# A minibinder against a Parvularcula acetyltransferase

A tryptophan on a strand is the landmark of this site, offering a binder both a broad ring to pack against and backbone to hydrogen-bond with. It belongs to the ribosomal-protein-alanine acetyltransferase of Parvularcula, or possibly to one domain of it.

Target sequence: MPHSLRTERLVLRRSVLRDADDLTVVFGDRDVAVSTKTWGHPLTREETLFRLRQWRTSDPRETFGLVMVQNGRVIGSIGLSQRLGRRWSIGYSVRKDLWGQGLTTEAVRALCAHAFRALPVNAIEADIFTDNVASQRVALKVGFRPLGDIGPGWSMTRRDNFPRLGFRLTRQDLKP

Starting binder, 74 residues: MTREEIVKLFMRLYDRKEEMTKRSGGLFDYESFHDVMSFLGQHRKEFEAMGLKIDPDGDLDEQLAKMVAVLRKQ

Modelled complex:
């Protein structure tokens, strides 16, 4: 597993506990939290630390999460995990005030390219809430193909199920 | 899906959540928890017909454990 990946504007690296303050800013924004499956709202620094401790104990052959660093600041996170079986899934979030700059697309493209080159990955999937248009656009720009409605999924911020769209990327689908 | 199939799949997802927690040394596993809660919501009517309902404002993990205990006794 790579220690870090570099892109044009970002370093993608393993998280450390010192990242808790920056990540609390990222995921503490309600618009960011509600777009995720597993982050609730409101968010405390203590809850962020708990997440970081869990990320650090994960088996990197099955799950790894990276932070997105720009100009020395952690501005988001991106991670891959494989389900029992063989399908890898991707999740990604960027601090709200940095949306619309192509940073997420840049990170997702780089991580997916790395995964296809260096890991036993045939395809990567993303489950994206139907109202999370920004994440859907990122997936399409990278080359993910829509699978349509995949049934509702749990939203920790909403504390209820919410409709989801599925997306799938193969090595040939990846756009430069 | 029959009632029995729904219960069987729910129990499998819950058991996986407990296994992932054990593998991490006792840390809560958000991804497998998400799968359990997603399945409950997808089959909400069926679980409610069995008298099993989640209060979304309450302790979700505690309520899941109680649901599992009820289902295992049947």
């Amino acid at each position: 597993m790579p220690h870090s990946l570099r892109t044009e504007r970002l370093v993608l690296r393993r998280s450390v506990l010192r990242d808790a303050d920056d990540l609390t800013v990222v995921f503490g924004d309600r618009d960011v939290a509600v777009s995720t499956k597993t982050w609730g709202h409101p968010l405390t620094r203590e809850e962020t630390l708990f997440r970081l401790r869990q990320w650090r104990t994960s088996d990197p052959r099955e799950t790894f999460g990276l932070v997105m660093v720009q100009n020395g600041r952690v501005i988001g996170s991106i991670g891959l995990s494989q389900r029992l079986g063989r399908r890898w899934s991707i999740g990604y979030s960027v601090r709200k005030d940095l949306w619309g700059q192509g940073l997420t697309t840049e990170a997702v493209r780089a991580l997916c390219a790395h995964a296809f080159r260096a890991l036993p990955v045939n395809a990567i999937e993303a489950d994206i809430f139907t109202d999370n248009v920004a994440s859907q656009r990122v997936a399409l720009k990278v080359g993910f193909r829509p699978l349509g409605d995949i049934g509702p999924g749990w939203s920790m911020t909403r504390r209820d199920n919410f409709p989801r769209l599925g997306f799938r990327l193969t090595r040939q689908d990846l756009k430069p | 899906m029959t009632r029995e199939e729904i219960v069987k799949l729910f129990m499998r997802l819950y058991d996986r959540k407990e296994e992932m927690t054990k593998r991490s040394g006792g840390l809560f596993d958000y991804e497998s928890f998400h799968d359990v809660m997603s399945f409950l919501g997808q089959h909400r009517k069926e679980f409610e017909a069995m008298g099993l309902k989640i209060d979304p404002d309450g302790d979700l993990d505690e309520q899941l454990a109680k649901m599992v205990a009820v289902l295992r006794k049947q």

The structures and the direction of every binding change come from computation, and none has been confirmed by measurement.

At the start, the binder's second helix lies along that tryptophan, target W154. Binder L27, F28 and Y30 meet a target helix around F50 and Q54, and a later binder loop reaches target R159. Each round makes several replacements in the template, the best design so far, and is compared with it. Replacements are always in the binder, and residues on the other side are marked as the target's.

## The second helix and its flanks

With M11S, H34F, V36I and L52F installed, round 1 is predicted to give an inferior binder. Only position 34 is in steady contact. Binder H34 packs against target K37, T38 and W154 and hydrogen-bonds to the W154 backbone. Phenylalanine keeps the packing but has no polar atom for that bond. This is a plausible cost, although the other three replacements could disturb the binder's own fold.

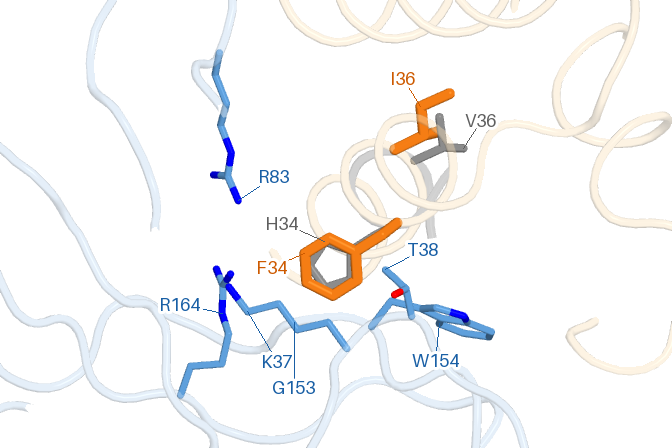
H34F and V36I near target K37, T38 and W154, with old side chains gray, new ones orange and target residues blue. Only one of the repeated predictions is pictured each time, with dashes for its possible hydrogen bonds; the text counts only contacts that most of the models share.

Round 2, M20R with P56K, brings a predicted gain in affinity. Binder M20 has no steady partner, whereas arginine forms a salt bridge with target E62 and a hydrogen bond to target T63. Lysine at 56 keeps the backbone bond to target R159 and adds packing and a salt bridge with target D160. Both place a long, positive side chain beside an acid, and either could account for the gain. They are carried forward as the new template.

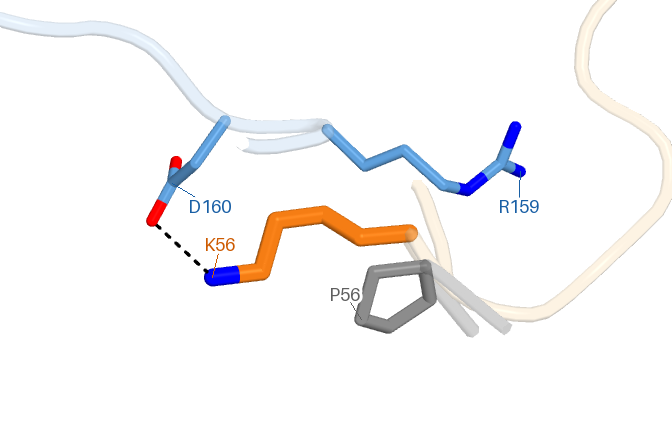
P56K beside target R159 and D160.

With L27I, E31R, S38P and K56E in round 3, predicted affinity falls sharply. The variant cannot be placed on the target with any confidence, so we can reason only from the template. Proline would strain the second helix and remove the hydroxyl with which binder S38 bonds to the target W154 backbone. Glutamate at 56 would face target D160 with a like charge. The shape change at 27 and the charge reversal at 31 may also contribute.

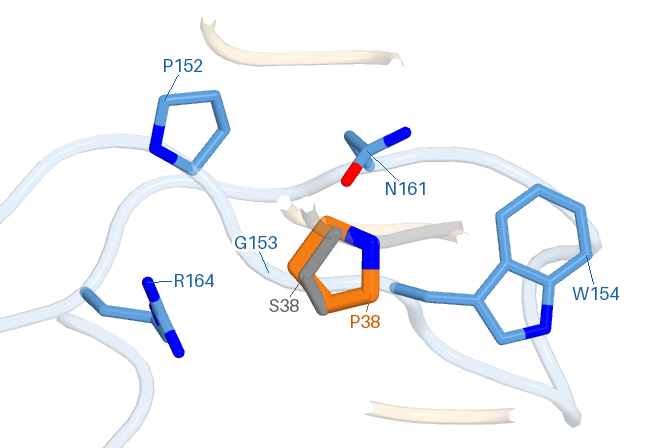
S38P near target G153, W154 and N161, with the variant laid onto the earlier design's pose.

## The first helix and the loop after it

Round 4 combines R12E, L13M, R20F and L60A, and is predicted to reduce affinity. Phenylalanine at 20 gives up the polar bonds to target E62 and T63 and only grazes target Q54. The new residues at 12 and 13 no longer rest on target L84, and alanine at 60 seems too short to reach target W154. With contacts lost at every replaced position, no single cause stands out.

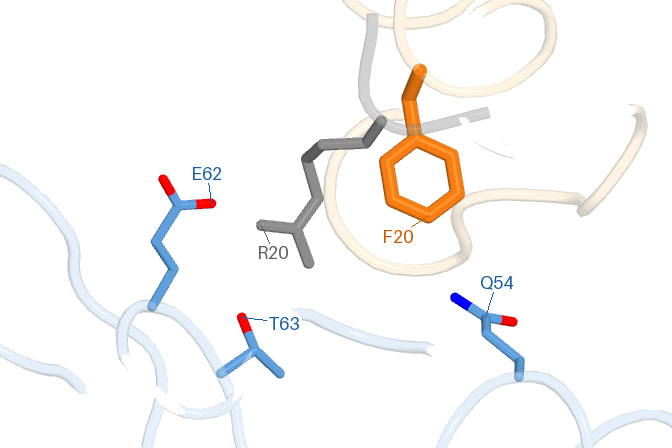
R20F with target Q54, E62 and T63.

Round 5 makes L27Y and M37V, and modelled binding is greatly diminished. Tyrosine keeps the leucine's contacts with target F50, R53 and Q54 and extends to T57, while valine still touches target W154. Elsewhere, binder R20 loses its salt bridge and binder F33 slips off the tryptophan. The larger ring may shift the binder, or the β-branched valine may sit poorly in its helix, but the local contacts hardly explain so large a drop.

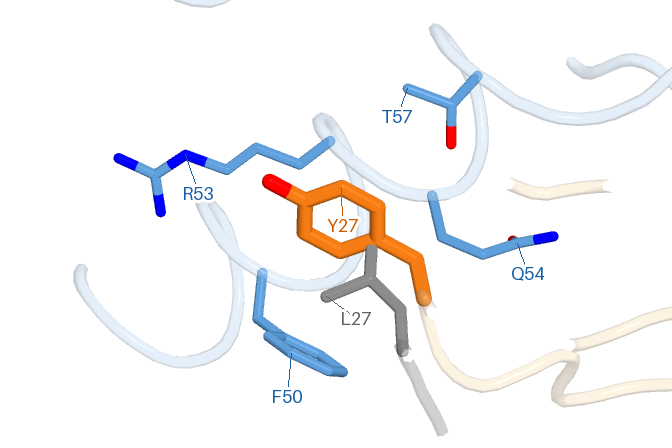
L27Y against target F50, R53, Q54 and T57.

Carrying R12F and D29S, the round 6 design is expected to be a weaker binder. Binder R12 packs on target L84, yet phenylalanine, for all its hydrophobicity, makes no steady contact. Binder L13 leaves that leucine too, and binder R16 loses its bond to the target Q82 backbone. Serine at 29 gives up only a glancing touch on target Q54. My reading is that the first helix sits less well.

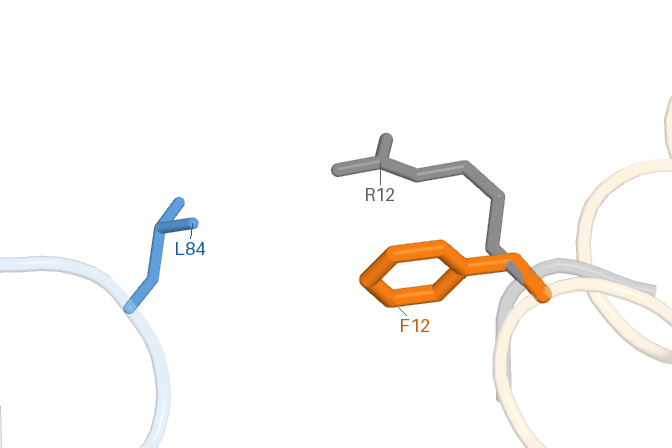
R12F near target L84.

## Across the central face

For R16E with F33Y, round 7, the prediction is a large loss of affinity. Binder R16 packs along target R83 and bonds to the Q82 backbone, whereas glutamate does neither and touches target L84 instead. Tyrosine at 33 keeps the phenylalanine's contacts with target W154 and M156. The visible change is therefore mostly at 16, though a hydroxyl in a hydrophobic patch could carry a cost that contacts alone would miss.

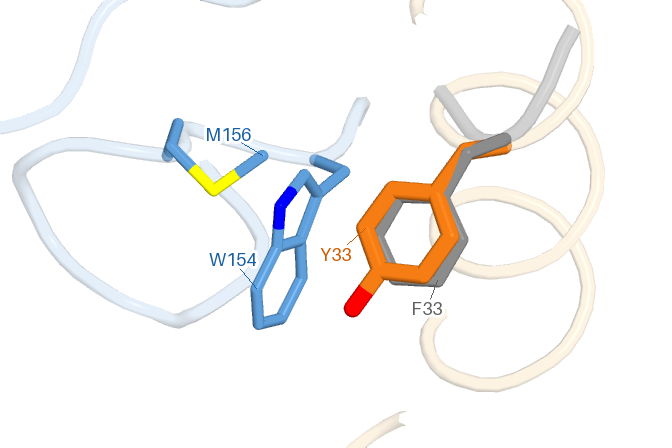
F33Y against target W154 and M156.

When round 8 brings in F28Q and Y30L, computed affinity falls. Both binder rings pack on target F50, and neither successor does. Glutamine at 28 bonds through its backbone to target Q54, and leucine at 30 contacts target T38, R51 and Q54. Target F50 thus loses its aromatic partners, a likely penalty, and the salt bridge from binder R20 goes as well.

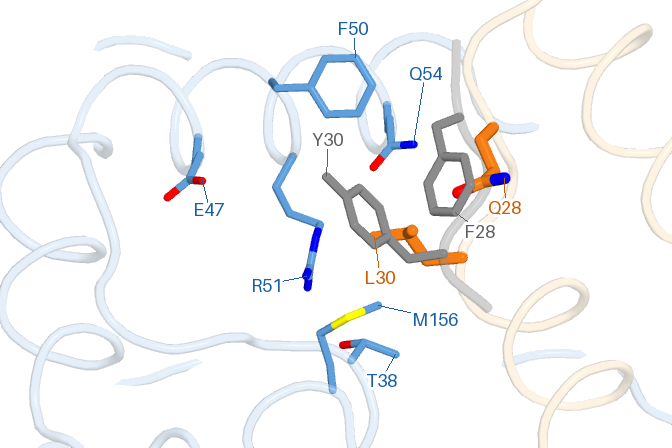
Y30L and F28Q around target T38, F50, R51 and Q54.

In round 9, E31L and S38G are predicted to reduce affinity severely. Position 31 only skims the target with either side chain. Glycine at 38 makes a backbone bond to target N161, but loses the serine's packing on target G153 and its hydrogen bond to the W154 backbone. Glycine also tends to loosen helices, so I suspect position 38, without being able to clear the leucine.

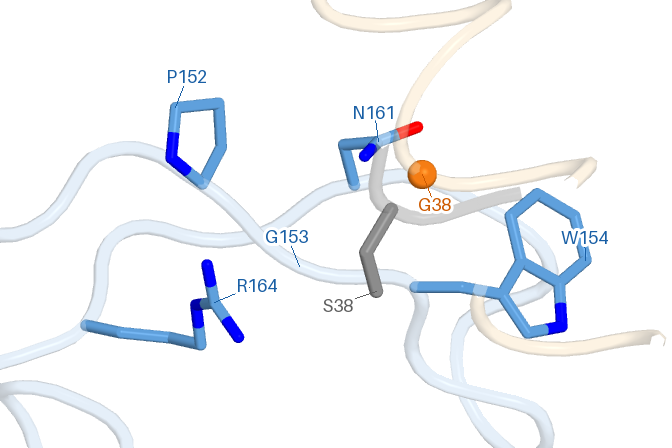
S38G beside target G153, W154 and N161.

Round 10 introduces R23N, F28L, F33Y and L60E, and predicted binding is diminished. Asparagine cannot maintain the salt bridges from binder R23 to target D59 and E62. Leucine at 28 just brushes target F50, and tyrosine at 33 keeps target M156 but leaves W154. Glutamate at 60 still packs on the tryptophan and gains a salt bridge with target R159, which apparently does not offset the other changes.

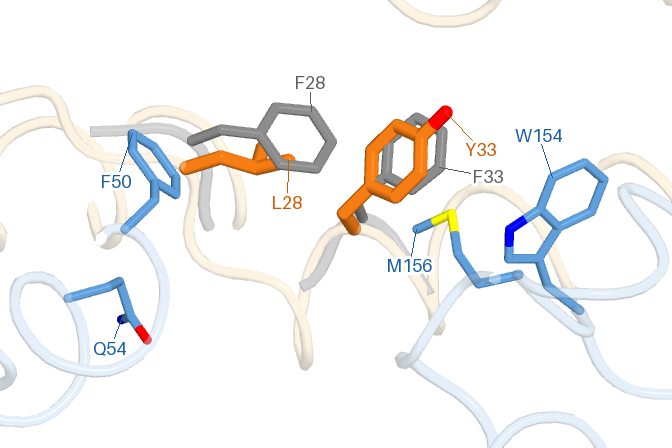
F33Y and F28L with target F50, Q54, W154 and M156.

With R16F, Y30F and H34N in place, round 11 is predicted to yield a superior binder. Phenylalanine at 16 gives up the bond to target Q82 but packs on both target R83 and L84. Phenylalanine at 30 covers target T38, F50 and R51 as tyrosine does, suggesting that the hydroxyl is dispensable. Asparagine at 34 keeps the bond to the target W154 backbone and adds one to the K37 backbone, as suits a small amide. The credit cannot be divided, and all three enter the template.

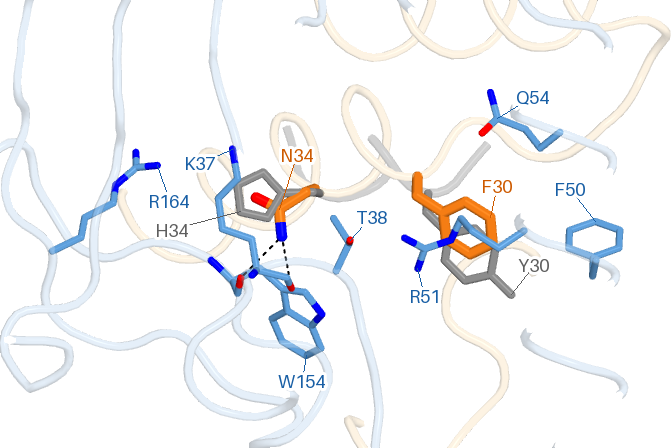
Y30F and H34N among target K37, T38, F50, R51 and W154.

## Around the tryptophan and the interface edges

The round 12 pair, M37F and K56I, shows a steep predicted loss. Isoleucine keeps the backbone bond to target R159 but forfeits the packing and salt bridge with target D160, which fits the idea that the lysine's charge matters. Phenylalanine at 37 contacts target W154 just as methionine does, although its rigid ring may be harder to accommodate.

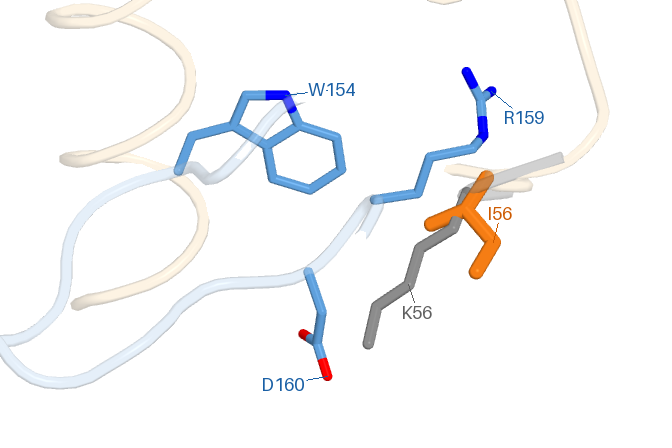
K56I near target W154, R159 and D160.

With F28L, S38T, D57N and E62A in round 13, modelled affinity rises. Threonine at binder position 38 keeps the packing on target G153 and the bond to the W154 backbone, and its own backbone now bonds to target N161. That bond also appears in weaker variants, so it is unlikely to be the whole story. Leucine at 28 and asparagine at 57 make only marginal contact, and binder position 62 makes no steady contact at all. Removing two acids may help, but the contacts leave the cause open. These four replacements join the template.

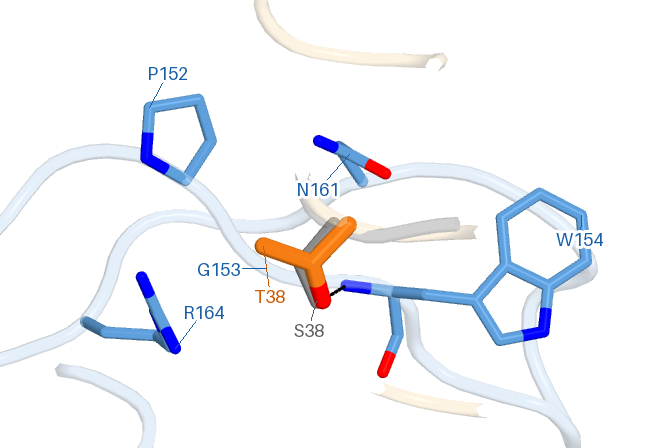
S38T beside target G153, W154 and N161.

Round 14, R12W with L27F, is expected to reduce affinity. Like the earlier tyrosine, phenylalanine at 27 keeps target F50, R53 and Q54 and reaches T57. Tryptophan at 12 finds no steady partner, binder L13 leaves target L84, and binder F16 leaves both target R83 and L84. Losing that packing along the first helix probably outweighs any extra coverage at 27.

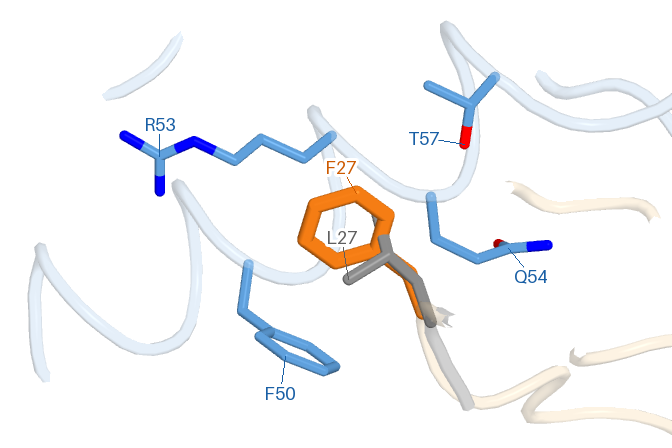
L27F against target F50, R53, Q54 and T57.

Round 15 makes R23E, Q42E, R44Q and L60F, and predicted binding is strongly diminished. Glutamate at 23 loses the salt bridges to target D59 and E62, presumably repelled by them, and binder R20 also lets go of target E62. Glutamate at 42 trades packing and a backbone bond at target P152 for a salt bridge with target R164. Position 44 loses only a faint touch on target D160. Phenylalanine at 60 stays on target W154 but exchanges M156 for R159. Disengagement from the acidic loop looks the likeliest cause.

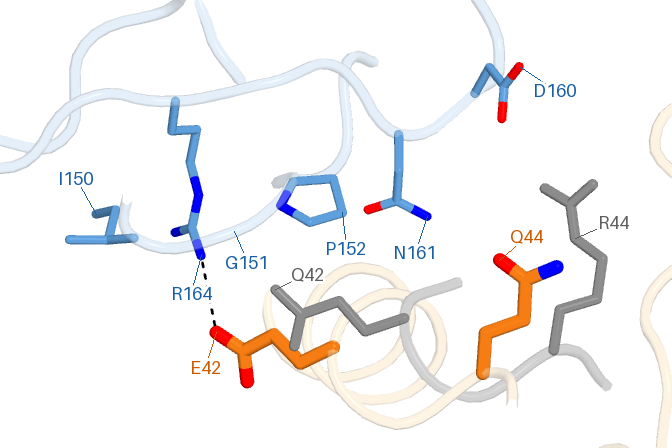
Q42E and R44Q near target P152, D160 and R164.

## The complete interface

The best design is the round 13 template, carrying R16F, M20R, F28L, Y30F, H34N, S38T, P56K, D57N and E62A. It is predicted to bind far better than the starting design, with a confidently modelled interface.

Final binder: MTREEIVKLFMRLYDFKEERTKRSGGLLDFESFNDVMTFLGQHRKEFEAMGLKIDKNGDLDAQLAKMVAVLRKQ

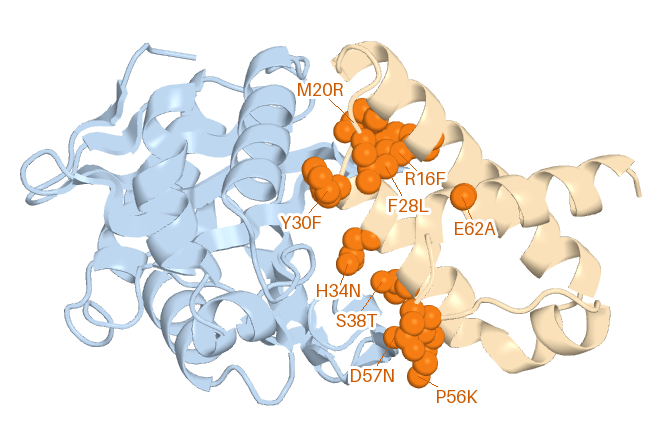
The whole final complex, with the target pale blue, the binder pale orange and side chains that differ from the start as orange spheres.

## What this target wants

Since replacements always come in groups, these preferences are inferences. Around target W154, the predictions favor polar side chains that can bond to its backbone: asparagine or histidine at binder 34, and threonine or serine at 38. Binder M37 and L60 pack against the ring, with F33 on neighboring target M156, and no alternative tried at these three appears in an improved design.

The predictions also favor positive charge opposite the target's acids, with binder R20 and R23 facing the loop that holds target D59 and E62, and binder K56 facing target D160. Packing is best served by phenylalanine at binder 30 and leucine at 27 over target F50, and by binder R12, L13 and F16 over target L84. Binder Q42 holds the edge at target P152, while position 28 can do without its ring.

The models argue against proline or glycine at binder 38, a purely hydrophobic ring at 34, aromatics at 12 and 27, glutamate at 16, and neutralizing or reversing the charge at 20, 23 or 56.